# Side-chain mutations in a minibinder against a DUF7716 domain

The target was a DUF7716 domain-containing protein from *Paracoccus siganidrum*.

Target sequence: MMTLRKALDQFEDLTWSDAIFIDRRQPINMDTVCLIHDPDDVEDEKVDLPDVAIELGFDYLMDVQSLQSICLNMREQMPDAKVEDIFRAFLFYLKNDAFIVIQ

Starting minibinder: RRRRRRHIFISFEEGDRSVKVMYDIDTGKIHIMVQKGDRISFIQGKFDPEDGELDEYKYFSSDDEEALWEISNTLDVIRDIIKLALRLR

Predicted complex (target, then binder):
Amino acid sequence: MMTLRKALDQFEDLTWSDAIFIDRRQPINMDTVCLIHDPDDVEDEKVDLPDVAIELGFDYLMDVQSLQSICLNMREQMPDAKVEDIFRAFLFYLKNDAFIVIQ
Amino acid sequence: RRRRRRHIFISFEEGDRSVKVMYDIDTGKIHIMVQKGDRISFIQGKFDPEDGELDEYKYFSSDDEEALWEISNTLDVIRDIIKLALRLR
């Protein structure tokens, strides 16, 4: 597991076929703990969550490929984007189901 | 192995490009990423492998003119792989 800050900062190192799971009961910020795991590592199809996610009380957030796309889109628009800028793009995507446009 | 998987993950090289696809069987959601050198294009949407249609999509490309062309050229291959994977489940 890692913080959302680390996941956004090192997004290229994440396994693209994994998904991200978080505790939806907590506010989402850069200190949010992320479980990054194979979304198909599921024992009970009716629950549709990995056992480790169930044990932690974590729910699905998004696939890693979507996270990587958010980060790549933001860096293309702002080549010197810092992780705080990328987090803003990530929050925009969660809220709007769309990639941020910088102008 | 365990249960049937919900996702189909495809990764392949074709010429000078790299293609990565996630397809969610339950929702029809698809994410296609095509990389060609320094250029990257990706699209998210709803995909029906039976008719090959991609709907409700949003996309990005570092080169707008080439983005949809690169994805369109790859879509038939992706469709064939998804249909095969669905048959083999």
């Amino acid at each position: 597991m890692m913080t959302l800050r680390k996941a956004l900062d090192q997004f290229e190192d994440l396994t693209w076929s994994d998904a991200i799971f978080i505790d939806r009961r907590q506010p989402i910020n850069m200190d949010t703990v992320c479980l990054i795991h194979d979304p198909d590592d599921v024992e009970d199809e009716k629950v549709d969550l990995p056992d480790v996610a169930i044990e932690l009380g974590f729910d699905y957030l998004m696939d890693v490929q979507s996270l990587q796309s958010i980060c790549l889109n933001m860096r293309e628009q702002m080549p010197d984007a810092k992780v705080e800028d990328i987090f803003r793009a990530f929050l925009f995507y969660l809220k709007n189901d769309a990639f941020i446009v910088i102008q | 192995r365990r249960r049937r998987r919900r996702h189909i993950f495809i990764s392949f090289e074709e010429g000078d490009r790299s293609v990565k696809v996630m397809y969610d069987i339950d929702t029809g959601k698809i994410h296609i990423m095509v990389q060609k050198g320094d250029r990257i294009s990706f699209i998210q949407g709803k995909f029906d492998p039976e008719d090959g249609e991609l709907d409700e999509y949003k996309y990005f490309s570092s080169d707008d003119e080439e983005a949809l062309w690169e994805i369109s050229n790859t879509l038939d291959v992706i469709r064939d792989i998804i249909k095969l994977a669905l048959r083999l489940r």

All structures, and the effects of all mutations, were inferred from computational predictions rather than measured.

## 1. Positions 5, 20 and 31

Mutating the binder's arginine 5 to methionine, lysine 20 to isoleucine and histidine 31 to tyrosine was flagged as a possible large affinity loss against the starting design, the initial baseline. Originally, Arg5 formed salt bridges with target Asp38 and Asp40, Lys20 contacted target Trp16 and Gln65, and His31 lay against target Gln65 and Ser66 while hydrogen-bonding to Ser69. The variant could not be placed reliably on the target. Removing positive charge opposite an acidic surface may have contributed, but no individual mutation could be blamed.

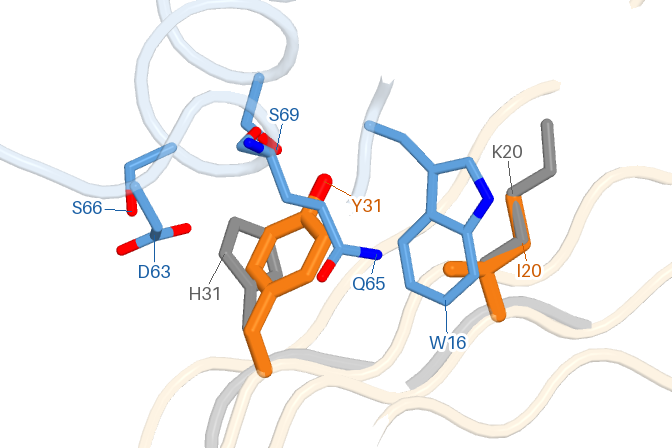
Histidine 31 to tyrosine and lysine 20 to isoleucine, overlaid on the earlier pose, with old side chains gray, new ones orange, and target Trp16, Asp63, Gln65, Ser66 and Ser69 blue. Only one of the repeated predictions is pictured each time, with dashes for its possible hydrogen bonds; the text counts only contacts that most of the models share.

## 2. Position 26

The aspartate 26 to arginine mutation was predicted to be neutral for binding. In this binder loop, Asp26 had sat near the like-charged target Asp48, whereas Arg26 formed a salt bridge with it. The contacts did not explain why this apparently favorable exchange brought no gain, and it was not retained.

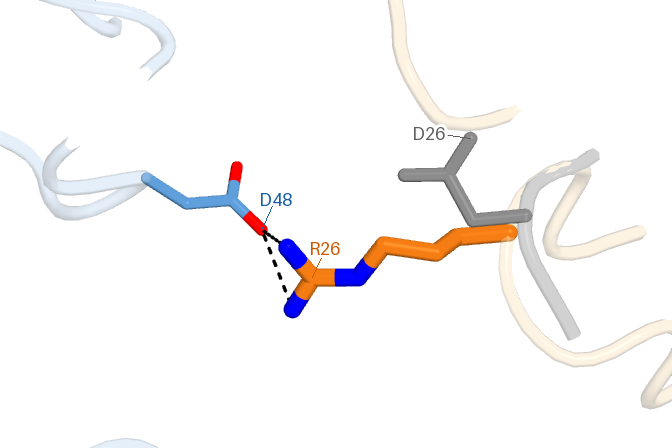
Aspartate 26 to arginine, beside target Asp48.

## 3. Positions 31, 42 and 62

Carrying histidine 31 to phenylalanine, phenylalanine 42 to methionine and serine 62 to valine, the binder was expected to be weaker than the baseline. Phe31 still rested on target Gln65 and Ser66 but lacked the hydrogen bond to Ser69. Met42 kept contact with target Ser69 but not Phe99, and Val62 had no consistent partner. New salt bridges from the binder's N-terminus apparently did not offset these and other losses.

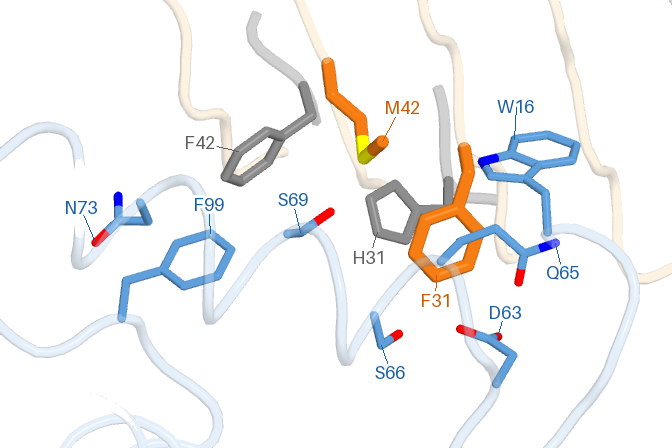
Histidine 31 to phenylalanine and phenylalanine 42 to methionine, with target residues including Gln65, Ser66, Ser69 and Phe99.

## 4. Position 58

Predicted binding by the lysine 58 to glutamate variant trailed that of the baseline. On the binder's sixth strand, Lys58 had lain along target Tyr93, Asp97, Ala98 and Phe99, forming a salt bridge with Asp97. Glutamate retained only the Ala98 and Phe99 contacts. Since the mutation was made alone, it suggested that this site preferred a positive side chain to a negative one.

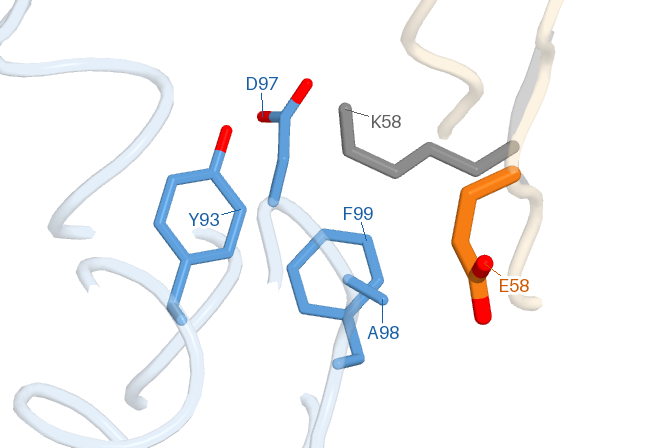
Lysine 58 to glutamate, with target Tyr93, Asp97, Ala98 and Phe99.

## 5. Positions 33, 39 and 42

Swapping methionine 33 to threonine, arginine 39 to lysine and phenylalanine 42 to tyrosine gave a binder predicted to be stronger. On the third strand, Thr33 exchanged methionine's packing against target Leu72 for a hydrogen bond to Gln65. On the fourth, Tyr42 preserved the ring's contacts with target Ser69 and Phe99 and added a hydrogen bond to Ser66. Neither residue at position 39 engaged the target consistently.

Hydroxyl groups plausibly suited this polar face of the target helix, although no mutation was tested separately. All three were carried forward as the new baseline.

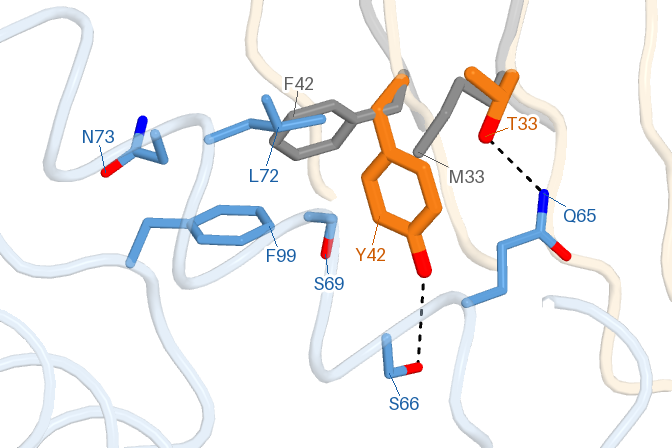
Phenylalanine 42 to tyrosine and methionine 33 to threonine, with target Gln65, Ser66, Ser69, Leu72, Asn73 and Phe99.

## 6. Position 60

When assessed against the target, the phenylalanine 60 to tyrosine variant was computed to bind less strongly than the baseline. The binder's Phe60, on the sixth strand, had nestled among target Ser69, Leu72, Asn73 and Phe99. Tyrosine gained a hydrogen bond to the Ser69 backbone and lost contact with Leu72. That bond may not have repaid the cost of accommodating a hydroxyl and stripping it of water.

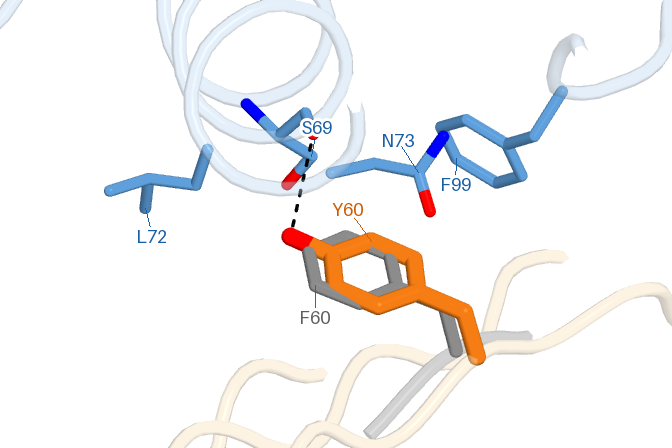
Phenylalanine 60 to tyrosine, among target Ser69, Leu72, Asn73 and Phe99.

## 7. Positions 10, 33 and 62

Isoleucine 10 to lysine, threonine 33 to glutamine and serine 62 to tyrosine were together flagged as possibly leaving affinity unchanged. Binder position 10 only grazed target Trp16 in either form. Gln33 lost threonine's hydrogen bond to target Gln65, while Tyr62 hydrogen-bonded to target Asn73 and leaned on Glu76 and Gln77. Gains and losses may have cancelled, and the baseline was kept.

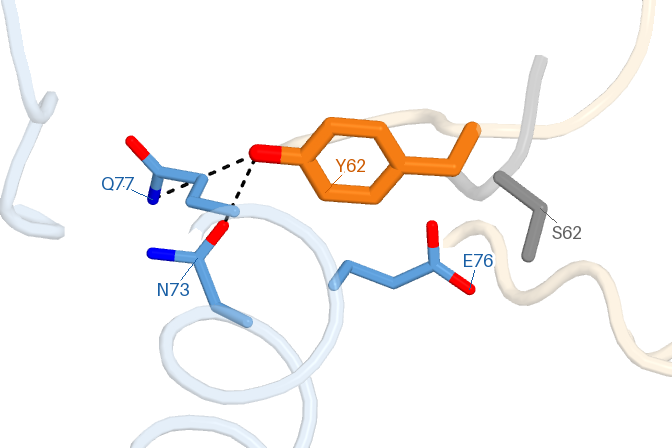
Serine 62 to tyrosine, with target Asn73, Glu76 and Gln77.

## 8. Positions 1, 5 and 9

Changing arginine 1, arginine 5 and phenylalanine 9 each to leucine hurt predicted binding. The binder's Arg1 had been marginal to the interface, and Leu9 preserved contact with target Trp16 and Ser17. Leu5 still touched target Asp40 but could not form arginine's salt bridges with Asp38 and Asp40. Their loss was the most evident explanation, though the other mutations could have contributed.

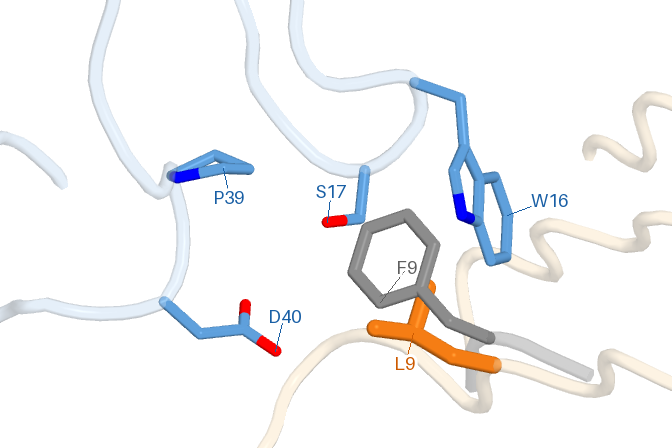
Phenylalanine 9 to leucine, with target Trp16, Ser17, Pro39 and Asp40.

## 9. Position 31

With histidine 31 mutated to leucine, the binder was predicted to be stronger than the baseline. His31, on the third strand, had been hydrogen-bonded to target Asp63 and Ser66. Leucine instead packed against Asp63, with a backbone hydrogen bond to target Gln65. Elsewhere, binder Arg3 gained a salt bridge to target Asp40, binder Ser11 touched target Trp16, and binder Thr33 hydrogen-bonded to target Ser69. A moderately sized aliphatic side chain may have let the sheet settle better despite its polar surroundings. Leu31 joined the baseline.

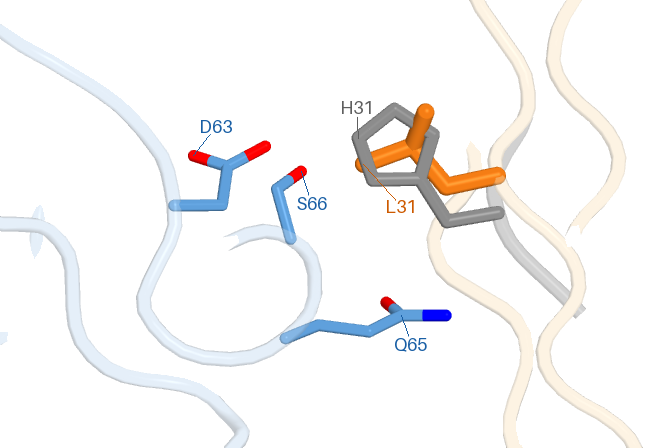
Histidine 31 to leucine, with target Asp63, Gln65 and Ser66.

## 10. Positions 3, 44 and 58

Modelled binding by the variant combining arginine 3 to asparagine, glutamine 44 to methionine and lysine 58 to glutamine fell far behind that of the baseline. Arg3 had formed salt bridges with target Asp40 and Asp48, whereas Asn3 found no lasting contact. Met44 replaced hydrogen bonds to target Tyr93 and Asp97 with packing against Tyr93 and Phe99. Gln58 still bonded to the backbone of target Asp97 but lost the salt bridge. Polar anchors thus disappeared at separate sites, perhaps with cumulative effect.

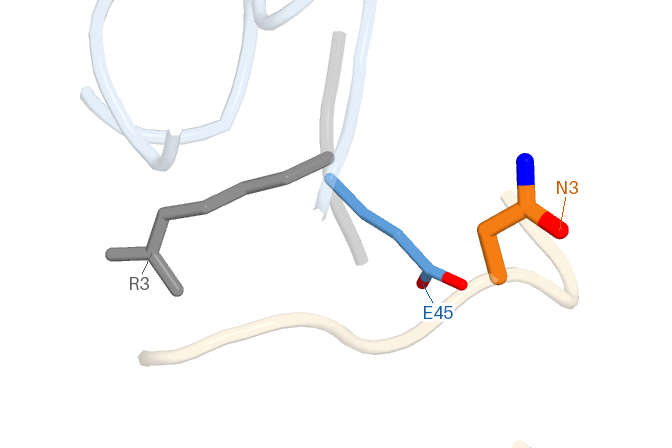
Arginine 3 to asparagine near target Glu45, with the old binder overlaid on the new pose.

## 11. Positions 3, 31 and 62

Swapping arginine 3 to asparagine, leucine 31 to glutamine and serine 62 to glycine left a binder predicted to be much weaker. Asn3 again disengaged from the target's acidic loop. Gln31 hydrogen-bonded to target Asp63 and Ser66, as histidine had, and Gly62 lost serine's hydrogen bond to target Glu76. The recurrence of Asn3 pointed to the importance of Arg3, without isolating it.

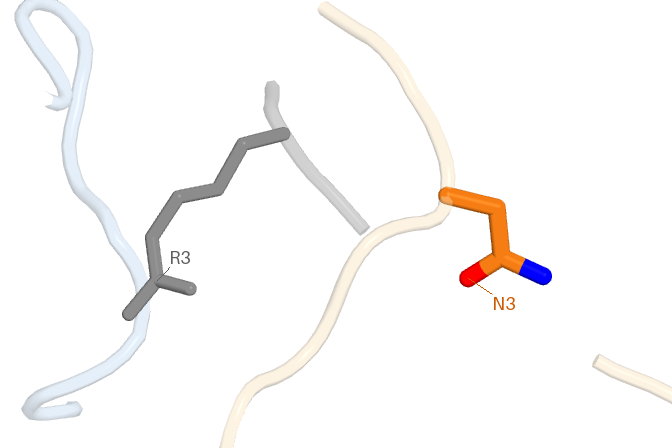
Arginine 3 to asparagine, with the old binder overlaid on the new pose and no target residue near enough to draw.

## 12. Positions 5, 20 and 58

Assessed for binding, the variant with arginine 5 to serine, lysine 20 to aspartate and lysine 58 to glutamate was computed to hold the target far less strongly than the baseline. No dependable arrangement of the complex emerged. The original side chains had paired with target Asp38 and Asp40, lain against Trp16, and paired with Asp97, respectively. The marked shift toward negative charge probably conflicted with the acidic target.

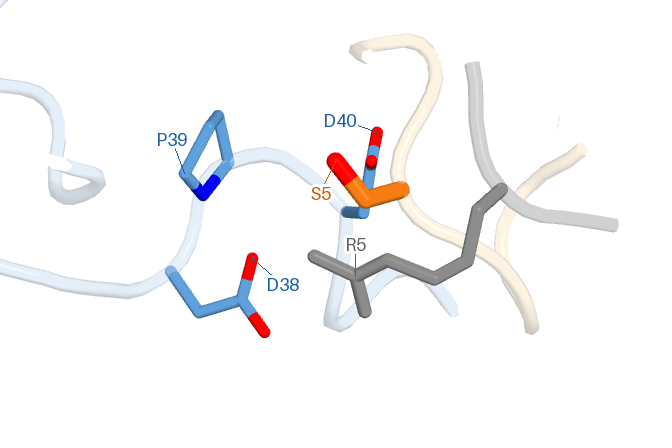
Arginine 5 to serine, overlaid on the earlier pose beside target Asp38, Pro39 and Asp40.

## 13. Positions 3, 32 and 38

Mutating the binder's arginine 3 to lysine, isoleucine 32 to valine and aspartate 38 to glycine was flagged as a possible affinity loss. Positions 32 and 38 remained peripheral, brushing target Gln65 and Glu76. Lys3, although still positive, kept neither the salt bridges to target Asp40 and Asp48 nor the packing against Val42 and Glu45. Charge alone therefore seemed insufficient, perhaps because arginine's broad guanidinium group better spans neighboring carboxylates.

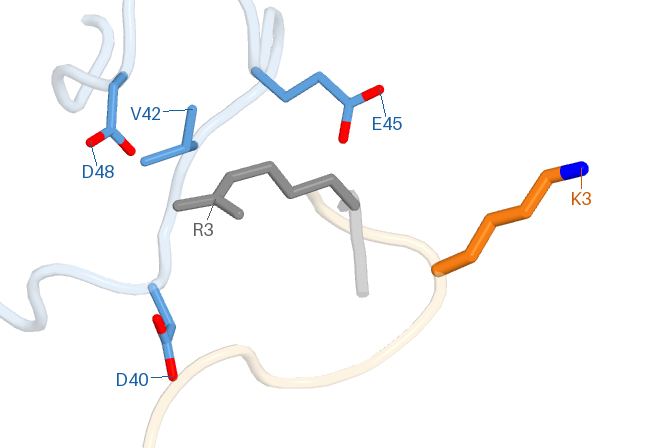
Arginine 3 to lysine, with target Asp40, Val42, Glu45 and Asp48.

## 14. Positions 7, 31 and 44

The combination of histidine 7 to methionine, leucine 31 to aspartate and glutamine 44 to leucine severely hurt predicted binding. On the binder's first strand, His7 had rested on target Pro39 and hydrogen-bonded to Asp40. The variant's placement was too uncertain to assign new contacts. Chemically, Met7 and Leu44 were unlikely to reproduce their predecessors' side-chain hydrogen bonds, and Asp31 would have faced the like charge of target Asp63.

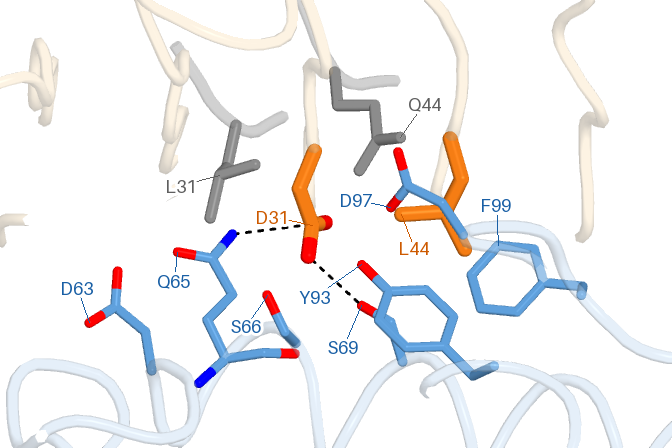
Leucine 31 to aspartate and glutamine 44 to leucine, overlaid on the earlier pose, with target residues including Asp63, Gln65, Tyr93 and Asp97.

## 15. Positions 1, 7 and 22

Carrying arginine 1 to tyrosine, histidine 7 to arginine and methionine 22 to lysine, the binder was expected to be far weaker than the baseline. Tyr1 lost arginine's salt bridge to target Glu43. The binder also docked differently, with Arg7 leaving target Pro39 and Asp40 to pair, like the formerly peripheral position 22, with target Asp97. The new salt bridges thus belonged to another, apparently poorer, arrangement.

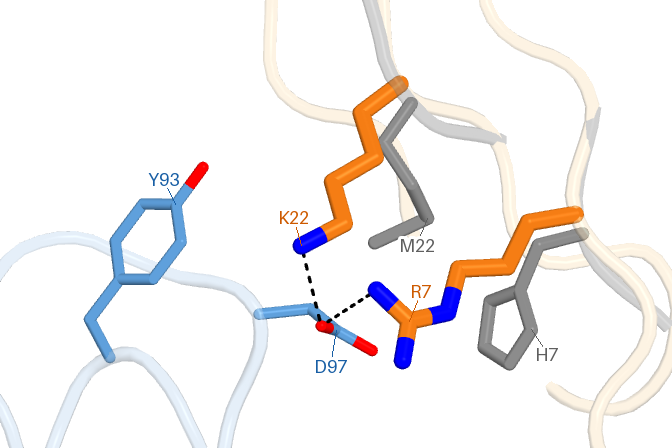
Histidine 7 to arginine and methionine 22 to lysine near target Tyr93 and Asp97, with the old binder overlaid on the new pose.

## 16. Positions 1, 9 and 31

Predicted binding by the variant with arginine 1 to lysine, phenylalanine 9 to methionine and leucine 31 to arginine trailed the baseline by a wide margin. Lys1 only skimmed target Glu43, as Met9 did target Trp16 and Ser17. Arg31 formed a salt bridge with target Asp63, but the contacts that binder Arg3, Ser11 and Thr33 had gained alongside Leu31 disappeared. The long arginine may have unsettled the sheet, although its effect was not separable from the others.

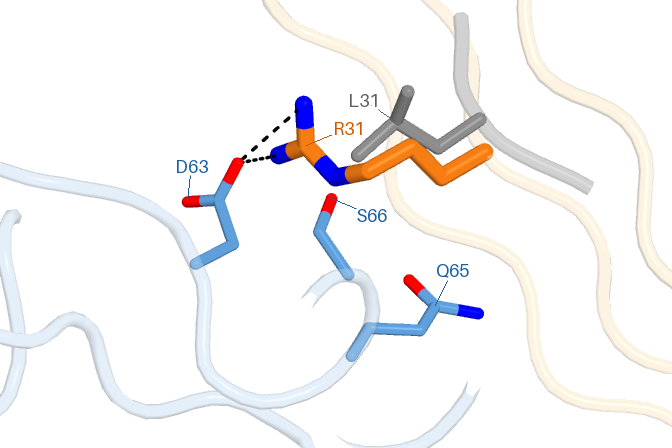
Leucine 31 to arginine, with target Asp63, Gln65 and Ser66.

## The resulting design and the target's preferences

The best design was variant 9, which combined methionine 33 to threonine, arginine 39 to lysine, phenylalanine 42 to tyrosine and histidine 31 to leucine. Its interface was modelled with confidence, and its predicted binding far exceeded that of the starting design.

Final sequence: RRRRRRHIFISFEEGDRSVKVMYDIDTGKILITVQKGDKISYIQGKFDPEDGELDEYKYFSSDDEEALWEISNTLDVIRDIIKLALRLR

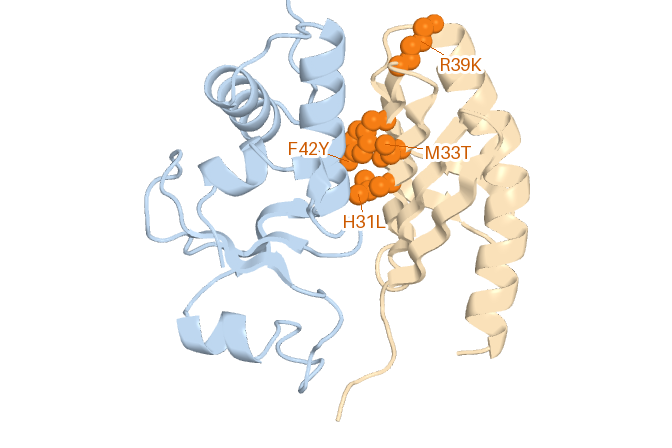
The final complex, with the target pale blue, the binder pale orange and side chains that differ from the start as orange spheres.

The predictions favored binder arginines at positions 1, 3, 5 and 6, together with His7, opposite the target's acidic loop from Asp38 to Asp48. Binder Phe9, Ser11 and Lys20 covered target Trp16. Along target Asp63 and the adjoining helix, the preferred combination was an aliphatic Leu31 with hydroxyl-bearing Thr33 and Tyr42, supported by binder Gln35, Lys39, Ile40 and Ser62 near target Leu72 and Glu76. The target segment from Tyr93 to Phe99 was best met by a hydrogen-bonding Gln44, a positive Lys58 and a nonpolar aromatic Phe60.

Single mutations argued against glutamate at binder position 58 and tyrosine at 60. Combined mutations argued, less directly, against replacing Arg3, Arg5 or His7, and against charged side chains, glutamine, phenylalanine or tyrosine at 31. Overall, the predictions favored preserving the existing charge pairs and refining the fit of the strands, since an added salt bridge or hydrogen bond did not by itself ensure a gain.